Client: How does a binder hold on to a sheet surface where exposed aromatic rings lie among small polar side chains? My target is a CBM2 domain-containing protein from Saccharothrix.

Target sequence: MITLTTTAAAAPAIGSSPVPAQVECRVEHTVTDFGFGFNALLKVTNTGPDPVTGWRVEFDLSPNAVIKTTFGGRFTSSSGHIQVNAPDWLPTLAPGRYANIGFNGSKPTGTGVTASNVTLDDVPCTT

Starting minibinder: MVEEIRELLDELDEEPDPDISLVARPLRAVLEDEIFNVDSPEFMDDLKELVEVAMEYAARKQREEDD

Computed backbone of the complex, before any changes:
């Protein structure tokens, strides 16, 4: 009996499961400030050599801004640290493909709105 | 549904304040960028709502400035 087959999906064995390769990304921001509210679009591009499947985009929304309407992914929070998971219609970002992540929300008049520290699968995106 | 979203964007583009009407441009780019590659009611419904809220915000901003 030979026990050389370590096949657990979570095992550390080299090449035994899909592990995210080096992820590289770029983000472009477009923000419109209505005073009481805002519209924002993040275009997050996979600039790396490998497809990113089941992708996750995260960012920090400026204080006191609250997201109300979402597009482009499955948002799991509406203020503070924002996480957006891949929607059913865009499960994979092939090399060169981007996610268009859109949202509207409220904010105190006279404050700005920013989405900072954008990551794709925990990798900081360049601007 | 695509024509419905385009009509909303056309209406938003007609706002007389250019700071307001310019919100339509990036939203239209998202629509036109994706319509031939995405066959999803969820995509269309979510984009329509995003545009509708942007229009509501634009209209509200204009009213508050006119007052």
């Amino acid at each position: 009996m030979i026990t050389l087959t370590t096949t657990a999906a979570a095992a550390p064995a080299i090449g035994s499961s899909p592990v995210p390769a080096q992820v590289e990304c770029r983000v472009e921001h477009t923000v419109t400030d209505f005073g009481f509210g805002f519209n924002a679009l993040l275009k997050v591009t996979n600039t790396g050599p490998d497809p990113v499947t089941g992708w996750r985009v995260e960012f920090d929304l400026s204080p006191n801004a609250v997201i109300k309407t979402t597009f482009g992914g499955r948002f799991t929070s509406s203020s503070g640290h924002i996480q957006v998971n891949a929607p059913d219609w865009l499960p994979t970002l092939a090399p060169g493909r981007y996610a268009n992540i859109g949202f509207n929300g409220s904010k105190p008049t006279g404050t700005g709105v920013t989405a900072s520290n954008v990551t794709l699968d925990d990798v900081p995106c360049t601007t | 549904m695509v024509e419905e979203i385009r009509e909303l964007l056309d209406e938003l583009d007609e706002e007389p304040d250019p700071d307001i009407s310019l919100v339509a441009r990036p939203l239209r780019a998202v629509l036109e960028d994706e319509i031939f590659n995405v066959d999803s009611p969820e995509f269309m419904d979510d984009l329509k709502e995003l545009v509708e809220v942007a229009m509501e915000y634009a209209a509200r901003k204009q009213r508050e400035e006119d007052d």

Consultant: The rings offer nonpolar packing, while polar groups need hydrogen-bond partners if they are buried. The binder starts with helices 2 and 3 against the target's strands and a connecting loop beside the target's W89. All structures and binding effects here are predictions, not experimental findings.

Client: What happens with D46I, in helix 3?

Consultant: A large predicted loss. The binder's D46 rests against the target's F71, and with isoleucine no reliable binding pose emerges. A greasier side chain might seem suited to that ring, so the contacts leave this unexplained.

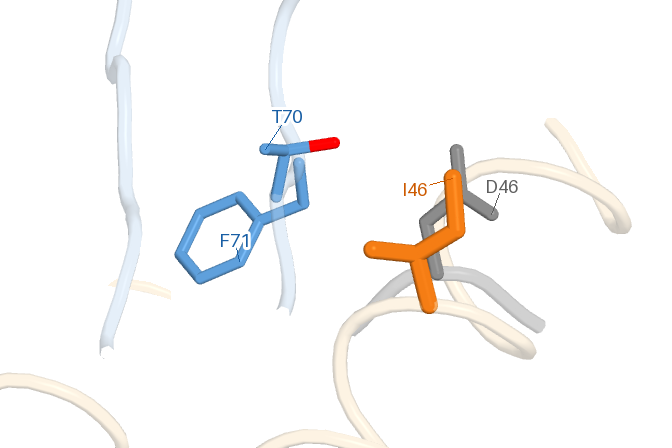
D46I beside the target's T70 and F71, with the old side chain gray, the new one orange and target residues blue. Here and below, any dashes link polar atoms that lie close in one sampled model; the text goes by what most predictions agree on, which may be fewer bonds.

Client: And K61R, farther along that helix?

Consultant: The prediction is essentially unchanged. Arginine keeps lysine's contact with the target's F34 and adds a hydrogen bond to the backbone of the target's D33, perhaps too exposed to water to matter. Lysine stays.

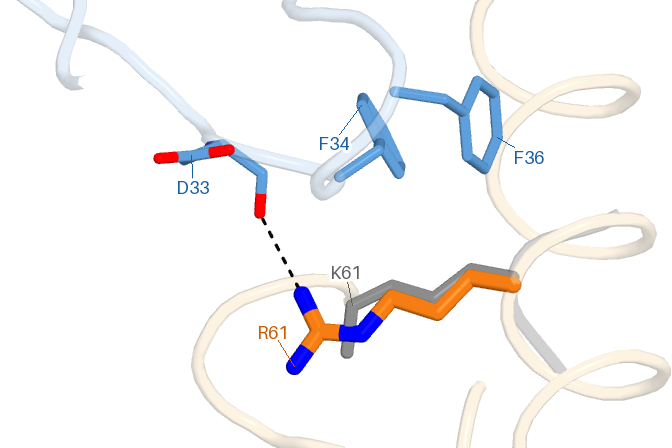
K61R with the target's D33, F34 and F36.

Client: What about A54H, also in helix 3?

Consultant: It comes out behind in the prediction. Alanine only grazes the target's F34, N39 and N104, whereas histidine lies against T32, F34 and N39 and hydrogen-bonds to N39. But the binder's V23 shifts off the target's T32 and N39, suggesting that the rigid ring crowds helix 2.

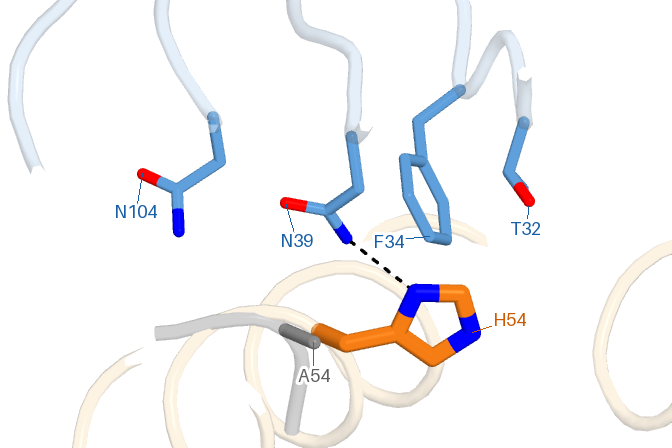
A54H with the target's T32, F34, N39 and N104.

Client: Suppose one step combines E42D, F43V and R60N.

Consultant: That is a predicted loss. Shortening the binder's E42 takes it away from the target's like-charged D88, but also off W89. Valine still touches the target's F71 and W89, and asparagine its F36, while the binder's E34 loses a salt bridge to the target's R97. Smaller side chains may cover the rings less well, though no swap can be blamed alone.

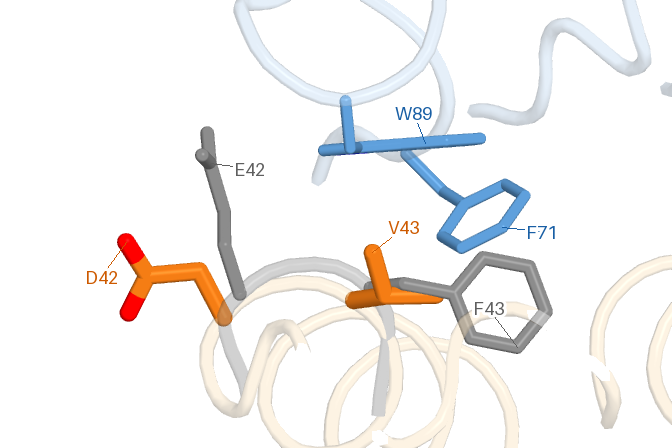
F43V and E42D with the target's F71 and W89.

Client: How does A54M fare?

Consultant: It brings a predicted gain and becomes the working design. Methionine settles against the target's F34 and N39, which alanine scarcely reaches. The binder's D19, L27 and F43 also pick up the target's F34, F71 and G72, respectively, although some helix 3 contacts slip. A flexible chain probably fills this space without the crowding that histidine seems to cause.

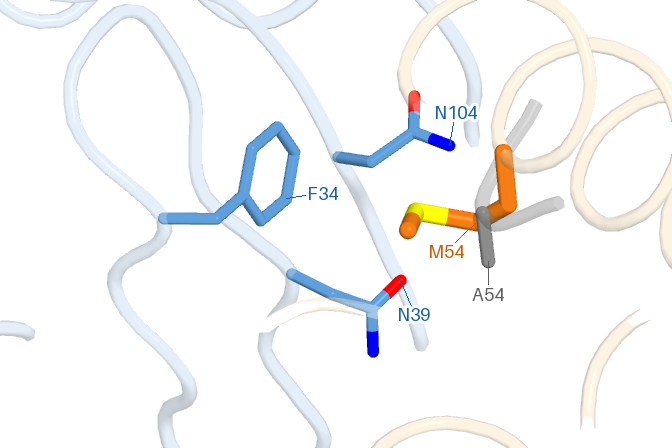
A54M with the target's F34, N39 and N104.

Client: What of E34R and N37Q in the loop, with L50F in helix 3?

Consultant: Together they fall far behind in the prediction. The binder's E34 and N37 give up hydrogen bonds to the target's N100 and Y98, respectively, and the new arginine brushes the target's positively charged R97. Phenylalanine reaches the target's N39, L41 and G102 but leaves T69, and the binder's V23 again loses T32 and N39. Lost bonds, repulsion and crowding could each contribute.

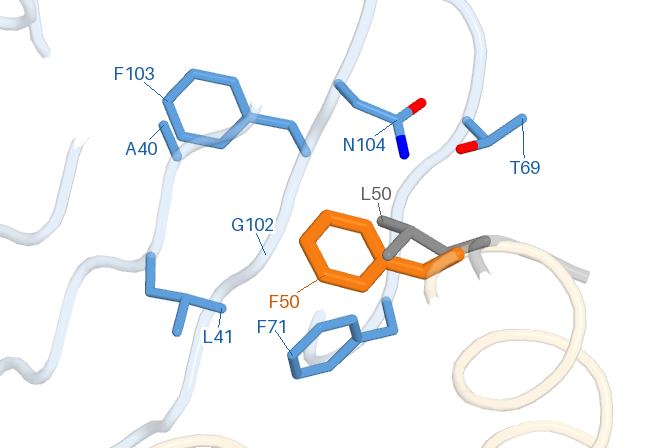
L50F with the target's A40, L41, T69, F71, G102, F103 and N104.

Client: And L27E, in helix 2?

Consultant: The predicted loss is large, with no dependable pose. Leucine nestles against the target's L41 and F71, where a carboxylate would probably shed water without finding a partner.

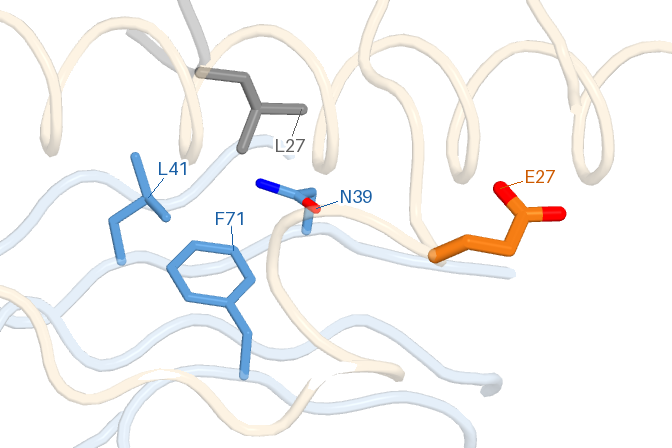
L27E laid onto the earlier design's pose, with the target's N39, L41 and F71.

Client: What does F43Y do?

Consultant: It comes out behind in the prediction. Both rings contact the target's F71, G72 and W89, but with tyrosine the binder's neighboring E42 loses W89. The hydroxyl may disturb the local fit without earning a hydrogen bond.

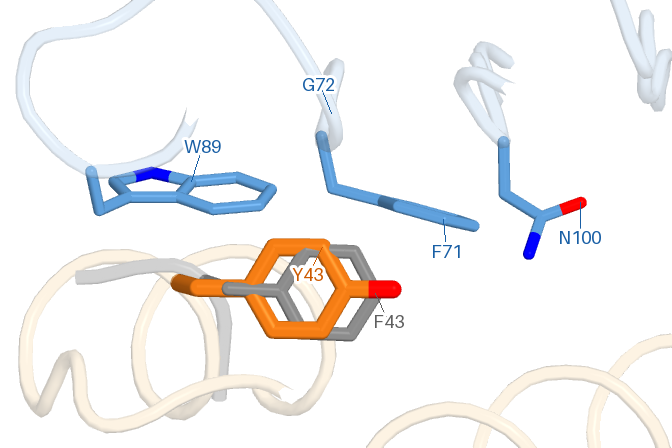
F43Y with the target's F71, G72, W89 and N100.

Client: Now take D19K, L31F and L50H together.

Consultant: They finish about level in the prediction and are not kept. In helix 2, position 19 touches the target's F34 with either charge, and position 31 makes no lasting target contact. Histidine retains leucine's packing against the target's F71, F103 and N104 and adds hydrogen bonds to N39 and T69. Those may only repay the cost of burying a polar ring, or the other swaps may offset them.

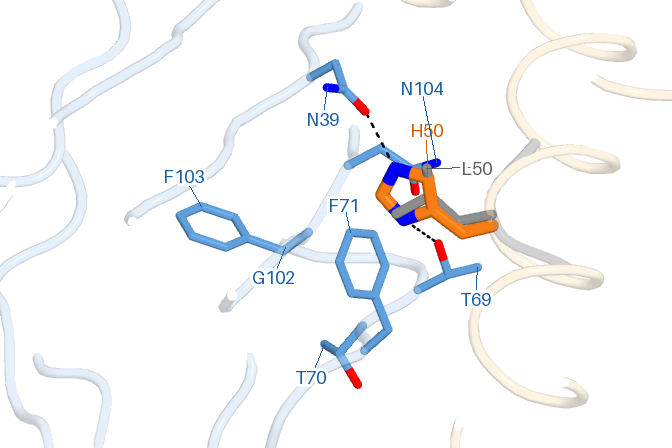
L50H with the target's N39, T69, T70, F71, G102, F103 and N104.

Client: What about Y57F, in helix 3?

Consultant: There is no appreciable predicted change, so tyrosine remains. Either ring sits against the target's F34, F36, N104 and G105, which suggests the hydroxyl contributes little.

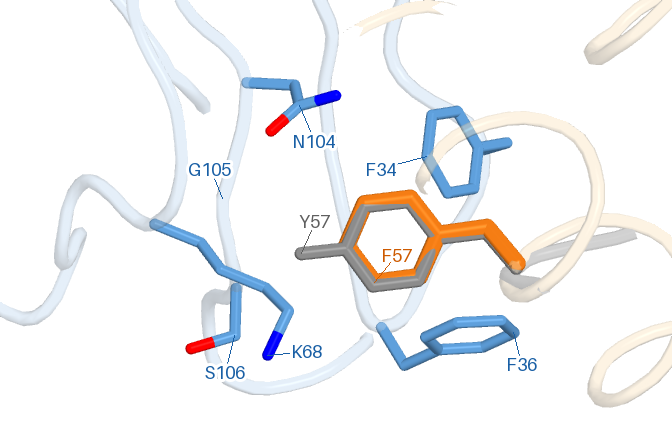
Y57F with the target's F34, F36, K68, N104, G105 and S106.

Client: And E49K?

Consultant: A large predicted loss follows, and the binder finds no convincing pose. Its E49, in helix 3, leans on the target's T69. Reversing the charge could upset the local electrostatics, but that contact alone does not explain it.

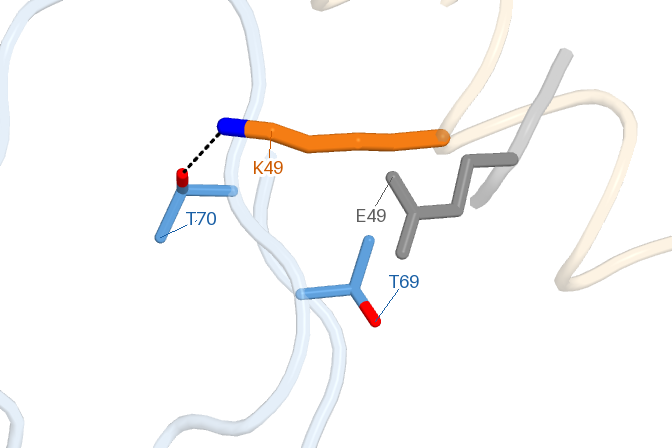
E49K with the target's T69 and T70.

Client: How about L47E, in the same helix?

Consultant: It ends up far behind in the prediction, without a trustworthy pose. Leucine helps cover the target's F71, and as at binder position 27, a charge probably suits that nonpolar setting poorly.

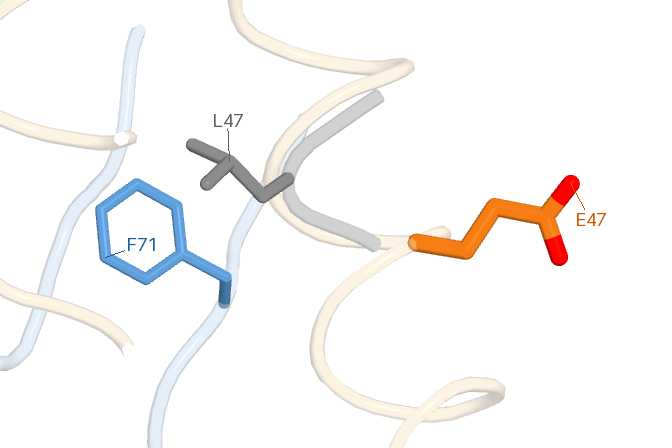
L47E laid onto the earlier design's pose, with the target's F71.

Client: What happens with V23A, V30T and E64D?

Consultant: The combination gives a large predicted loss and no credible pose. In helix 2, V23 covers the target's T32 and N39, and V30 meets its L41, F71 and N100. The binder's E64 only skims the target's F36. Shrinking one valine and making the other polar plausibly weakens the packing, but the effects cannot be separated.

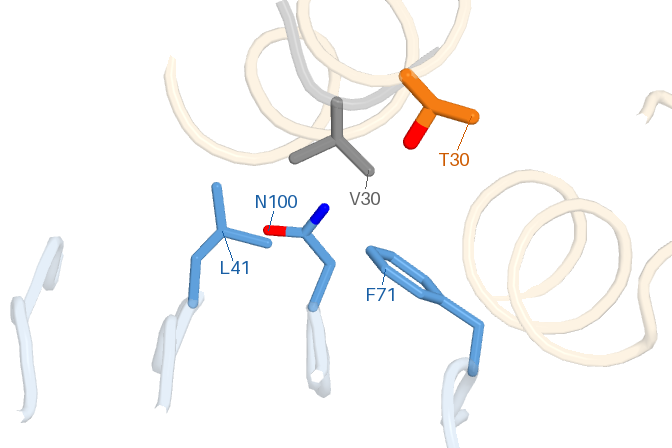
V30T laid onto the earlier design's pose, with the target's L41, F71 and N100.

Client: And E34D and I35Y with L50H?

Consultant: This step comes out ahead in the prediction, and all three swaps join the working design. Aspartate drops glutamate's hydrogen bond to the target's N100. Where isoleucine has no stable contact, tyrosine lies against the target's R97 and Y98, with a backbone hydrogen bond to R97. Histidine keeps much of leucine's packing while its side chain bonds to the target's N39, T69 and N104. Since the earlier combination containing L50H is level, the loop swaps may matter, but none is isolated.

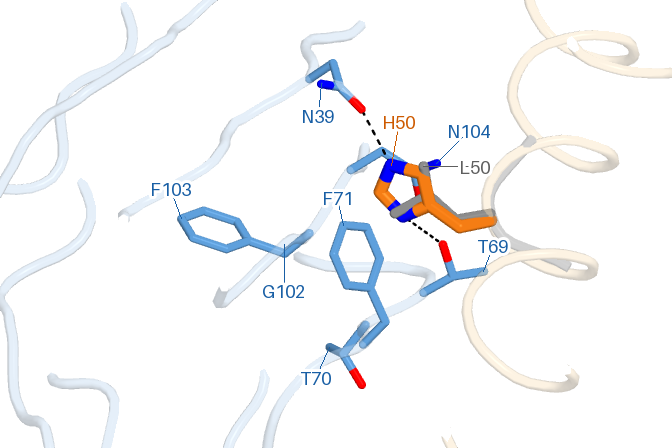
L50H with the target's N39, T69, T70, F71, G102, F103 and N104.

Client: What about F36P in the binder's loop?

Consultant: That gives a predicted loss. Phenylalanine spans the target's W89, Y98 and N100, while proline hardly reaches R97. The binder's Y35 also loses the target's R97, and its V38 loses W89. Proline removes the aromatic ring and likely reshapes the loop too.

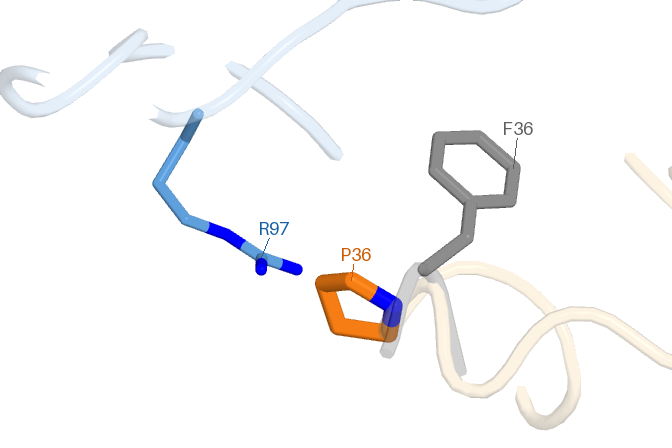
F36P with the target's R97, the old binder laid onto the new pose.

Client: And R60H?

Consultant: The prediction holds about steady. Both side chains rest on the target's F36 from helix 3, so the contact seems tolerant. Arginine stays.

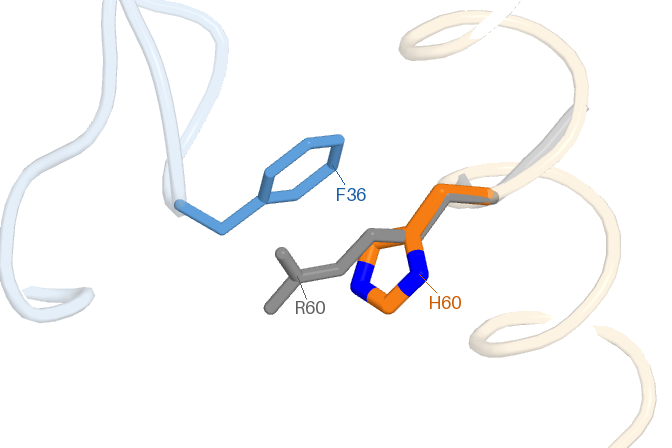
R60H with the target's F36.

Client: Which design is best overall?

Consultant: The one carrying A54M, E34D, I35Y and L50H. It comes out far ahead of the start in the prediction, with a confidently modelled interface.

Final sequence: MVEEIRELLDELDEEPDPDISLVARPLRAVLEDDYFNVDSPEFMDDLKEHVEVMMEYAARKQREEDD

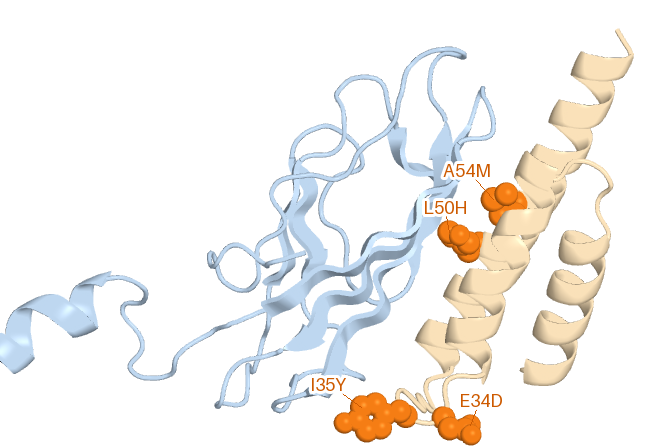
The final complex, with the target pale blue, the binder pale orange and side chains that differ from the start as orange spheres.

Client: So what does this target want from a binder?

Consultant: The predictions favor nonpolar cover for the target's F71 from the binder's L27, F43 and L47, with V23 and V30 on the adjoining strands. They favor flexible methionine at binder position 54 against the target's F34 and N39, and an aromatic loop residue, the binder's F36, across the target's W89 and Y98. The binder's Y35 and hydrogen-bonding H50 are favored as part of a combination. Its position 57 accepts tyrosine or phenylalanine, and positions 60 and 61 tolerate the swaps tried.

In the binder, the predictions argue for keeping D46 and E49, and against glutamate at 27 or 47, tyrosine at 43, histidine at 54 and proline at 36. An added hydrogen bond does not guarantee a predicted gain, especially when neighboring packing is lost.